Q: The target is ribonuclease T from Gammaproteobacteria: MKDTDSQTPPDTATTPSIAERFRGFLPVVVDVETAGFNAQTDALLEIACIPILMDEQGKLYQGKALGAHIEPFAGANLEASALKFTGINPNSPMRKAISEDEKTALRRIFKALKAIKKEHGCRQCILVGHNAHFDLGFLNAAIARTNSKNHSPFHAFSVLDTATLAALSFGHTVLARTCVMAGIEFNNDNAHSALYDTQKTAELFCKICNETPMLNKSAQTDDLSKNNED

The starting binder is a nanobody, numbered sequentially along its chain: EVQLQASGGGLVQAGGSLRLSCAASGSSGYDITWAWYRQSPGKERELVAKSTADGGTYADSVKGRFTISNDAAKNTVDLQMNSLKPEDTAVYYCNAVLYGLRGNIFIIFQVWGQGTQVTVSS

Predicted complex (target, then binder):
Amino acid sequence: MKDTDSQTPPDTATTPSIAERFRGFLPVVVDVETAGFNAQTDALLEIACIPILMDEQGKLYQGKALGAHIEPFAGANLEASALKFTGINPNSPMRKAISEDEKTALRRIFKALKAIKKEHGCRQCILVGHNAHFDLGFLNAAIARTNSKNHSPFHAFSVLDTATLAALSFGHTVLARTCVMAGIEFNNDNAHSALYDTQKTAELFCKICNETPMLNKSAQTDDLSKNNED
Amino acid sequence: EVQLQASGGGLVQAGGSLRLSCAASGSSGYDITWAWYRQSPGKERELVAKSTADGGTYADSVKGRFTISNDAAKNTVDLQMNSLKPEDTAVYYCNAVLYGLRGNIFIIFQVWGQGTQVTVSS
């Protein structure tokens, strides 16, 4: 009788969880590649997402990467300078062969993120990005175009911005510079690829969070299910 | 190494049905999107069905007769082919587009199955 909960996982009441770390938010690092700066008119061309998880020691680590090459939406503007900057040719037969329409890509990614969110006890995702409102803007525009609001696990306007965290931690905001200052390998030949930048942003986010103690440790133990009006 | 193994082809009479299946191995850690292509002698390979948020998109010649479906837990895709016609005779290829990390670098790439012959007799 001493082991009455033998079918229960080991007691995790003292083990930190990602749900407790950010008040029920699952952080998801997002980077996009676009055909311009205007989220309403310019094509979304690539998206990459990396959910951030927590180990038994309370350290943040990267989860499974998700992403897509995205077919420009009907009528989308394609700024030539943006295409040159990214090196993306949306009309290339090779790219078309591996691309998805916005709705299919978003619904697949959101379904996977909702499963991860649920598995880890989170109630919502929060976008993490470097200059994060750029990525959120394009994501929200694509959600609107595809009628995917009820499918999205993301908070509509809240973000965690690694540029701000980098400024606090290192006094600099440029992703490449702050990665190097954090001891994170950064190959400039790969810079400005959405896929590479997403992974490096995720490394930076995890490193800063893991090496920076919270100023109020009681916030780390708050449970969203605890209604403190007992 | 990711590999696709297709099965289920063969000879069938016009009006009959076949179900093709394709399974991915070595794909742990990758997200997969699925399609089926076919190639008749003397013709270019053509898209038959592509898995989408709304179930699938289909070539006009197969709409209402073919259905694509996939099982994410098993990393498989199927193509149910009904009301088969002699014009459906071709080698059928499953196609996977994989997204994920190799080391700390994201990659997107295609993998093709080796093809399975479907022959529809009059």

A: The structures and effects discussed here come from a structural model, so they are plausible predictions that no experiment has checked.

Q: What does the first trial, I32Q+T52V, do?

A: Ile32 in CDR1 has no lasting target contact, while Thr52 in CDR2 rests against the target's Thr104. Computed binding goes down, and the nanobody can no longer be placed reliably. Losing the threonine hydroxyl or making position 32 polar could be responsible. The starting design remains the template, the best so far, on which each trial builds.

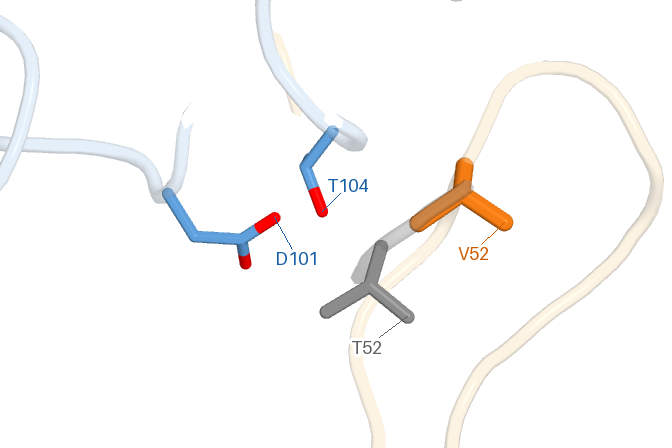
T52V near target Asp101 and Thr104, with the old side chain gray, the new one orange and target residues blue. These views use one predicted model apiece and draw its polar contacts as dashes; the discussion ignores those that don't recur across predictions.

Q: What about T33K, also in CDR1?

A: Thr33 lies against the target's Arg108. The swap is predicted to weaken binding sharply and leaves no dependable binding position. A long, positive lysine probably crowds this spot or is repelled by the arginine.

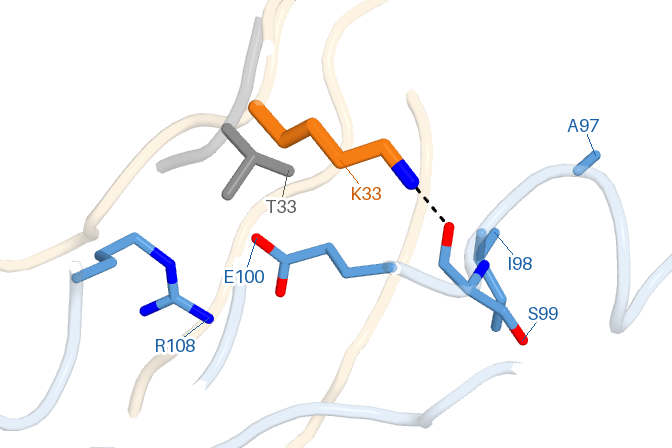
T33K with target Ile98, Glu100 and Arg108.

Q: And V97F+Q110Y in CDR3?

A: Val97 and Gln110 both lean on the target's Ile98. Computed binding falls steeply, and the model cannot settle on a complex. Two aromatic rings may be too bulky around that isoleucine, though neither swap is tested alone.

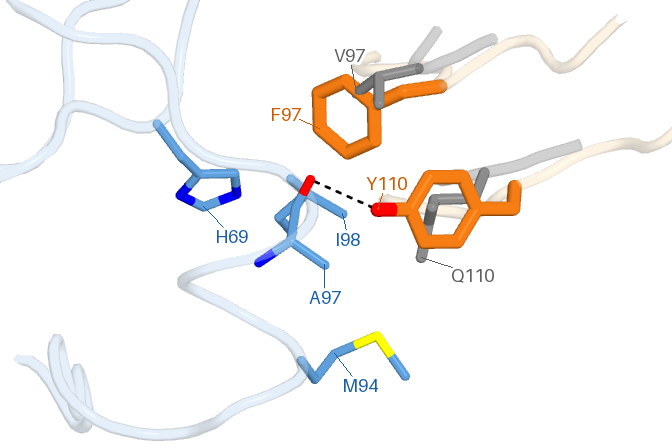
V97F+Q110Y with target His69, Met94, Ala97 and Ile98.

Q: How does D31E fare?

A: Asp31 in CDR1 sits against the target's Arg108 and forms a salt bridge with it. A large drop in binding is predicted, with no trustworthy arrangement of the two proteins. Glutamate keeps the charge but is one carbon longer, which suggests that the acid's exact placement matters.

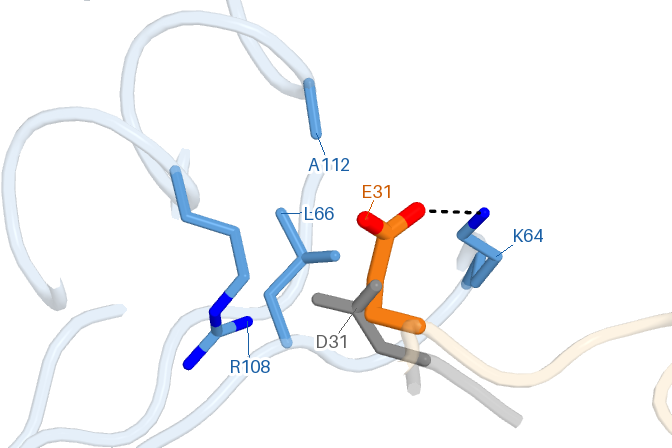
D31E with target Lys64, Leu66 and Arg108.

Q: What happens with G29D?

A: Gly29 in CDR1 only grazes the target's Lys64. Computed binding goes up, and this design becomes the template. Asp29 also just brushes that lysine, so the contacts do not explain the gain. Longer-range charge attraction or a less flexible loop might.

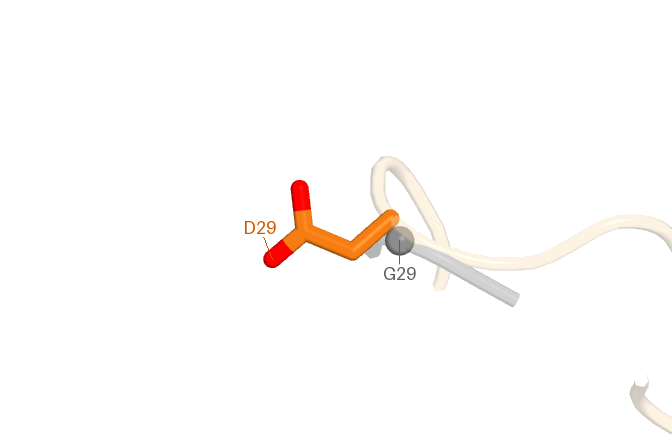
G29D, with no target residue close enough to be drawn.

Q: What does D31M do to this template?

A: Asp31 now touches the target's Leu66 as well as Arg108, with the salt bridge intact. Methionine is predicted to weaken binding greatly, and the docking becomes uncertain. It is both longer and uncharged. Taken with the glutamate result, this points to a need for a short acid.

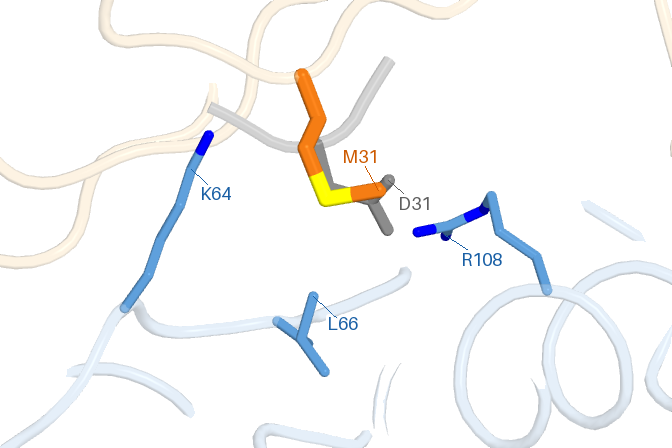
D31M with target Lys64, Leu66 and Arg108.

Q: How about F106Y in CDR3?

A: Phe106 covers a nonpolar patch formed by the target's Ala48, Ala65, Leu66 and Leu195. Computed binding goes down. Tyr106 keeps only Ala65 and Leu195. The binder's Tyr99 also loses its hydrogen bond to the backbone of target Ile98, and the binder's Asn104 leaves target Gln199. The added hydroxyl probably fits this greasy surface poorly and shifts the loop.

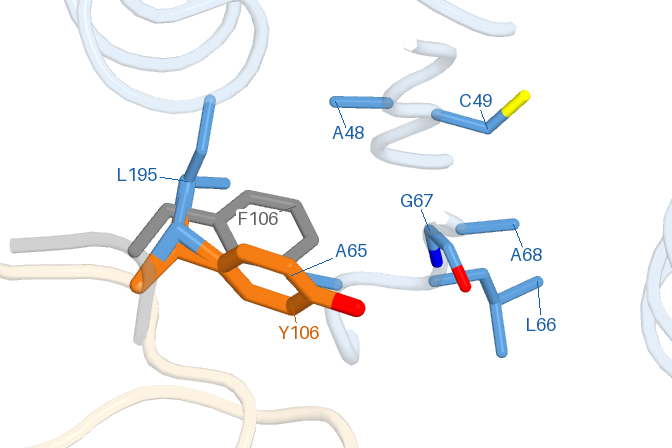
F106Y with target Ala48, Ala65, Leu66 and Leu195.

Q: What comes of D54N in CDR2?

A: Asp54 forms a salt bridge with the target's Lys103. Predicted binding drops heavily, and the nanobody has no well-defined place on the target. Asparagine is nearly the same size but neutral, so the missing charge is the likely cause.

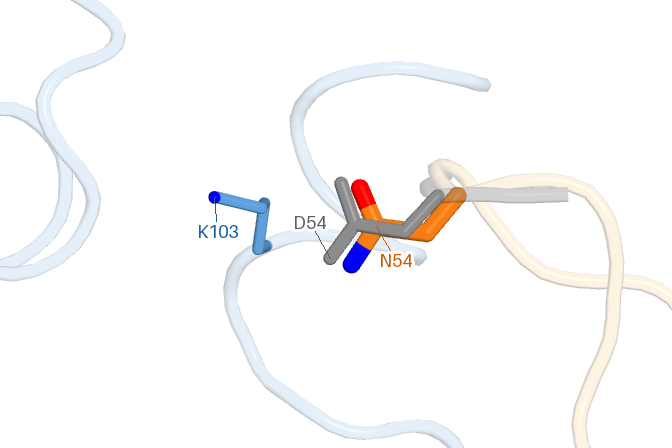
D54N with target Lys103.

Q: And D54E at the same position?

A: This replaces the same aspartate paired with target Lys103. It is predicted to weaken binding, though less than asparagine, so Asp54 stays. Glu54 still makes the salt bridge. Charge seems to be the main requirement, with the shorter, less flexible acid perhaps holding the pair better.

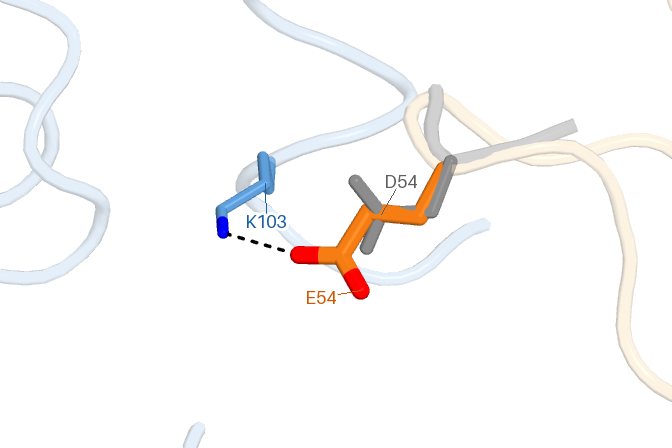
D54E with target Lys103.

Q: What does Y99R+I107V do in CDR3?

A: Tyr99 lies against the target's Gly67, Ala68 and Arg108, and hydrogen-bonds to Glu100 and the backbone of Ile98. The binder's Ile107 makes no consistent contact. Together the swaps are predicted to strengthen binding, and both enter the template.

Arg99 gives up the tyrosine's packing but keeps the backbone bond, and it now rests on target Glu100 in a salt bridge, despite the like charge of target Arg108 nearby. Val107 remains out of steady contact. Elsewhere, the binder's Asp54 gains packing against target Lys103, while its Asp31 loses packing against target Leu66 and Arg108, and its Thr33 against Arg108. The new salt bridge plausibly helps, but neither swap is isolated.

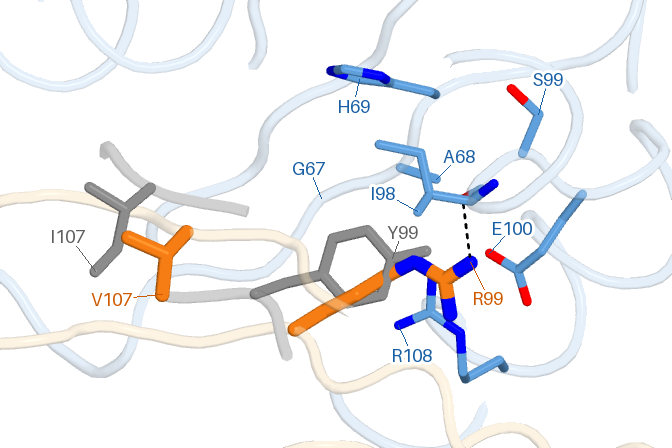
Y99R+I107V with target Ile98, Glu100 and Arg108.

Q: How does L101F turn out?

A: Leu101 in CDR3 touches the target's Ala65. Computed binding declines. Phe101 reaches only that same alanine, although the binder's Asp31 regains its packing against target Arg108. The ring seems to add bulk without finding a new partner, but the contacts give no clear cause for the loss.

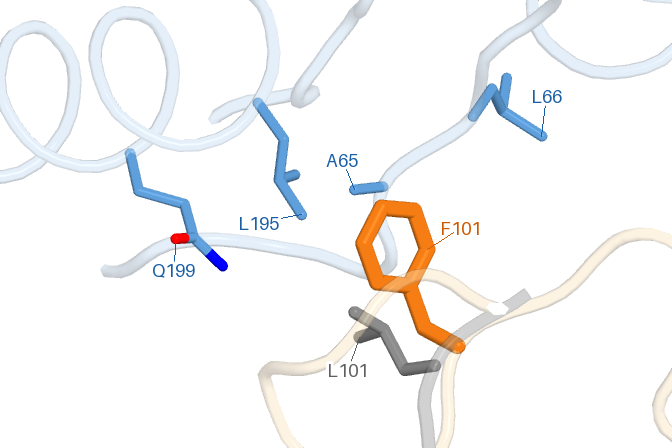
L101F with target Ala65, Leu66, Leu195 and Gln199.

Q: What about R99L+I105L?

A: Arg99 holds the target's Glu100 and the backbone of Ile98, while Ile105, also in CDR3, skims target Leu195. The pair is predicted to weaken binding severely, leaving the complex poorly defined. Leucine can supply neither arginine's salt bridge nor a side-chain hydrogen bond, a likely explanation, though I105L may contribute.

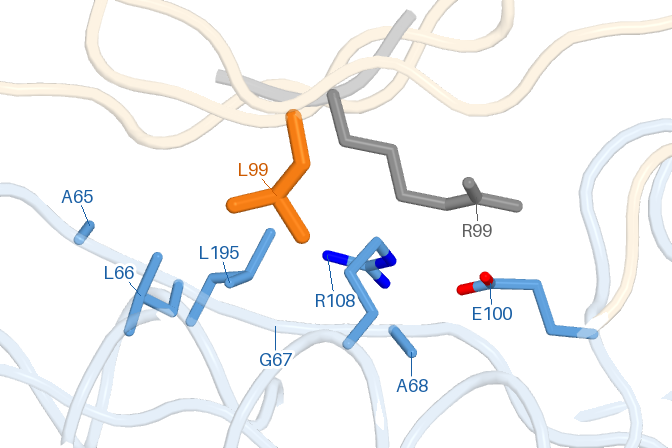
R99L with target Gly67, Ala68, Glu100 and Arg108.

Q: What is the effect of F106T?

A: In this template Phe106 spans the target's Ala65, Leu66, Gly67 and Leu195. Computed binding goes far down. Thr106 reaches only Leu195, and the binder's Arg99 loses its packing against target Glu100. Threonine is probably too small and polar to cover the patch.

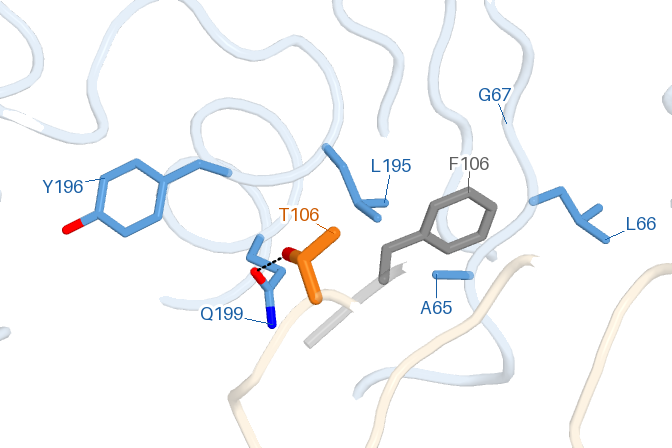
F106T with target Ala65, Leu66, Gly67 and Leu195.

Q: And F106L?

A: It replaces the same ring over target Ala65, Leu66, Gly67 and Leu195. Predicted binding weakens, less than with threonine, and Phe106 is kept. Leu106 retains Gly67 and Leu195 but misses the other two. All three replacements suggest that this patch prefers a broad, wholly nonpolar side chain.

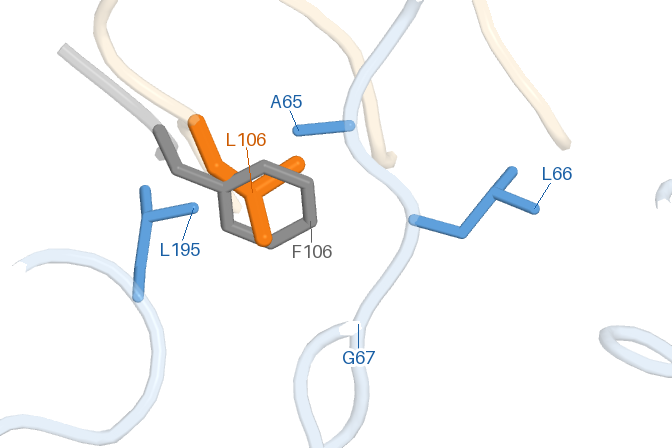
F106L with target Ala65, Leu66, Gly67 and Leu195.

Q: What does L101Y do?

A: The template still has Leu101, touching target Ala65. Computed binding rises, and tyrosine is carried forward. Tyr101 lies against target Lys64 and Ala65 and hydrogen-bonds to the Ala65 backbone. The binder's Phe106 loses target Gly67 and its Ile108 loses target His69, while its Asp31 packs against target Arg108 again. Phenylalanine restored that packing too, without a predicted benefit, so the hydroxyl probably makes the difference by anchoring the ring.

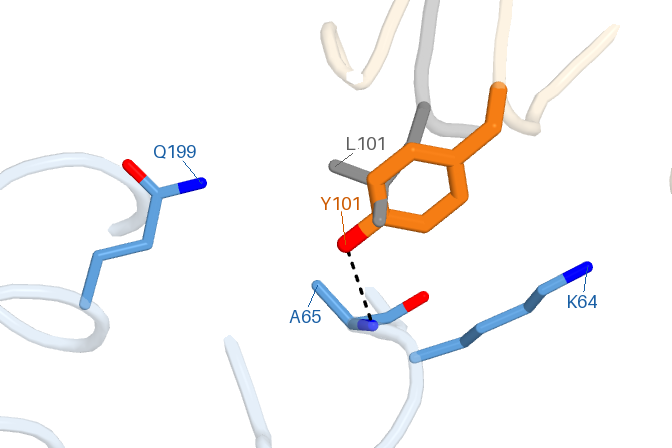
L101Y with target Lys64, Ala65 and Gln199.

Q: How does T33S fare?

A: By now Thr33 has only a glancing contact with the target's Glu100. The swap is predicted to strengthen binding and joins the template. Ser33 touches Glu100 just as lightly, and the binder's Ala53 loses contact with target Arg107, so the contacts offer no explanation. A preference for a small side chain would fit both this result and the lysine one.

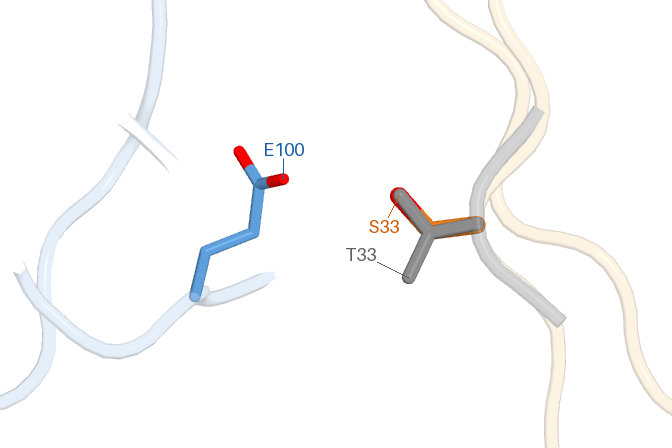
T33S with target Glu100.

Q: What about A53V in CDR2?

A: Ala53 sits against the target's Lys103 and Thr104, and its backbone hydrogen-bonds to Thr104. Computed binding is essentially unchanged, so the template keeps alanine. Val53 preserves those contacts and adds target Arg107. There seems to be room for the extra bulk but little reward for it.

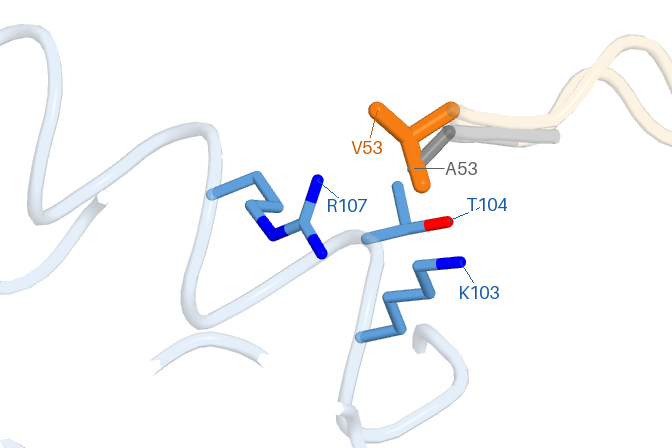
A53V with target Lys103, Thr104 and Arg107.

Q: Which design is best overall?

A: It carries G29D+T33S+Y99R+L101Y+I107V. Its computed binding is far stronger than the starting design's, and its interface is modelled with confidence.

Its sequence is: EVQLQASGGGLVQAGGSLRLSCAASGSSDYDISWAWYRQSPGKERELVAKSTADGGTYADSVKGRFTISNDAAKNTVDLQMNSLKPEDTAVYYCNAVLRGYRGNIFVIFQVWGQGTQVTVSS

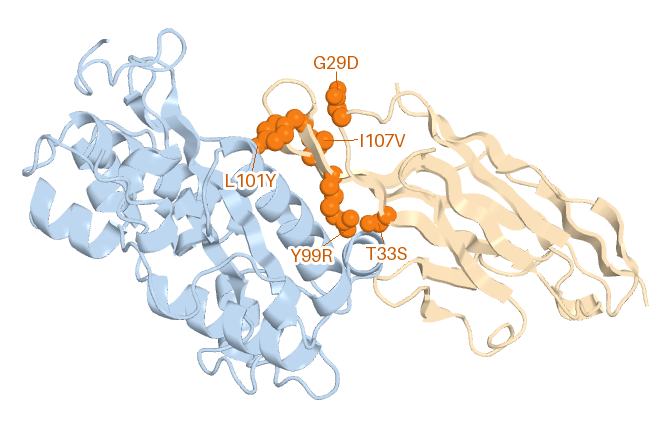
The whole final complex, with the target pale blue, the binder pale orange and side chains that differ from the start as orange spheres.

Q: What does this target want from a binder?

A: The predictions favor short acids facing its positive residues: the binder's Asp31 against target Arg108, and its Asp54 against target Lys103. The target's acids pair with positive side chains, Glu100 with the binder's Arg99 and Glu71 with its Lys50, although Lys50 is never varied. Those two binder residues also hydrogen-bond to the target backbone, at Ile98 and Ser99 respectively.

On the nonpolar side, the model prefers the binder's Phe106 over target Ala65 and Leu195, with Tyr101 alongside, where a hydroxyl can reach the target backbone. The binder's Val97, Ile108 and Gln110 surround target Ile98, and alanine or valine at binder position 53 fits against target Thr104. In CDR1, aspartate at 29 and serine at 33 are favored for reasons the contacts leave open.

The predictions argue against lengthening or neutralizing the acids at 31 and 54, placing lysine at 33, or making 106 smaller or more polar. They also disfavor phenylalanine at 101 and the combinations I32Q+T52V, V97F+Q110Y and R99L+I105L.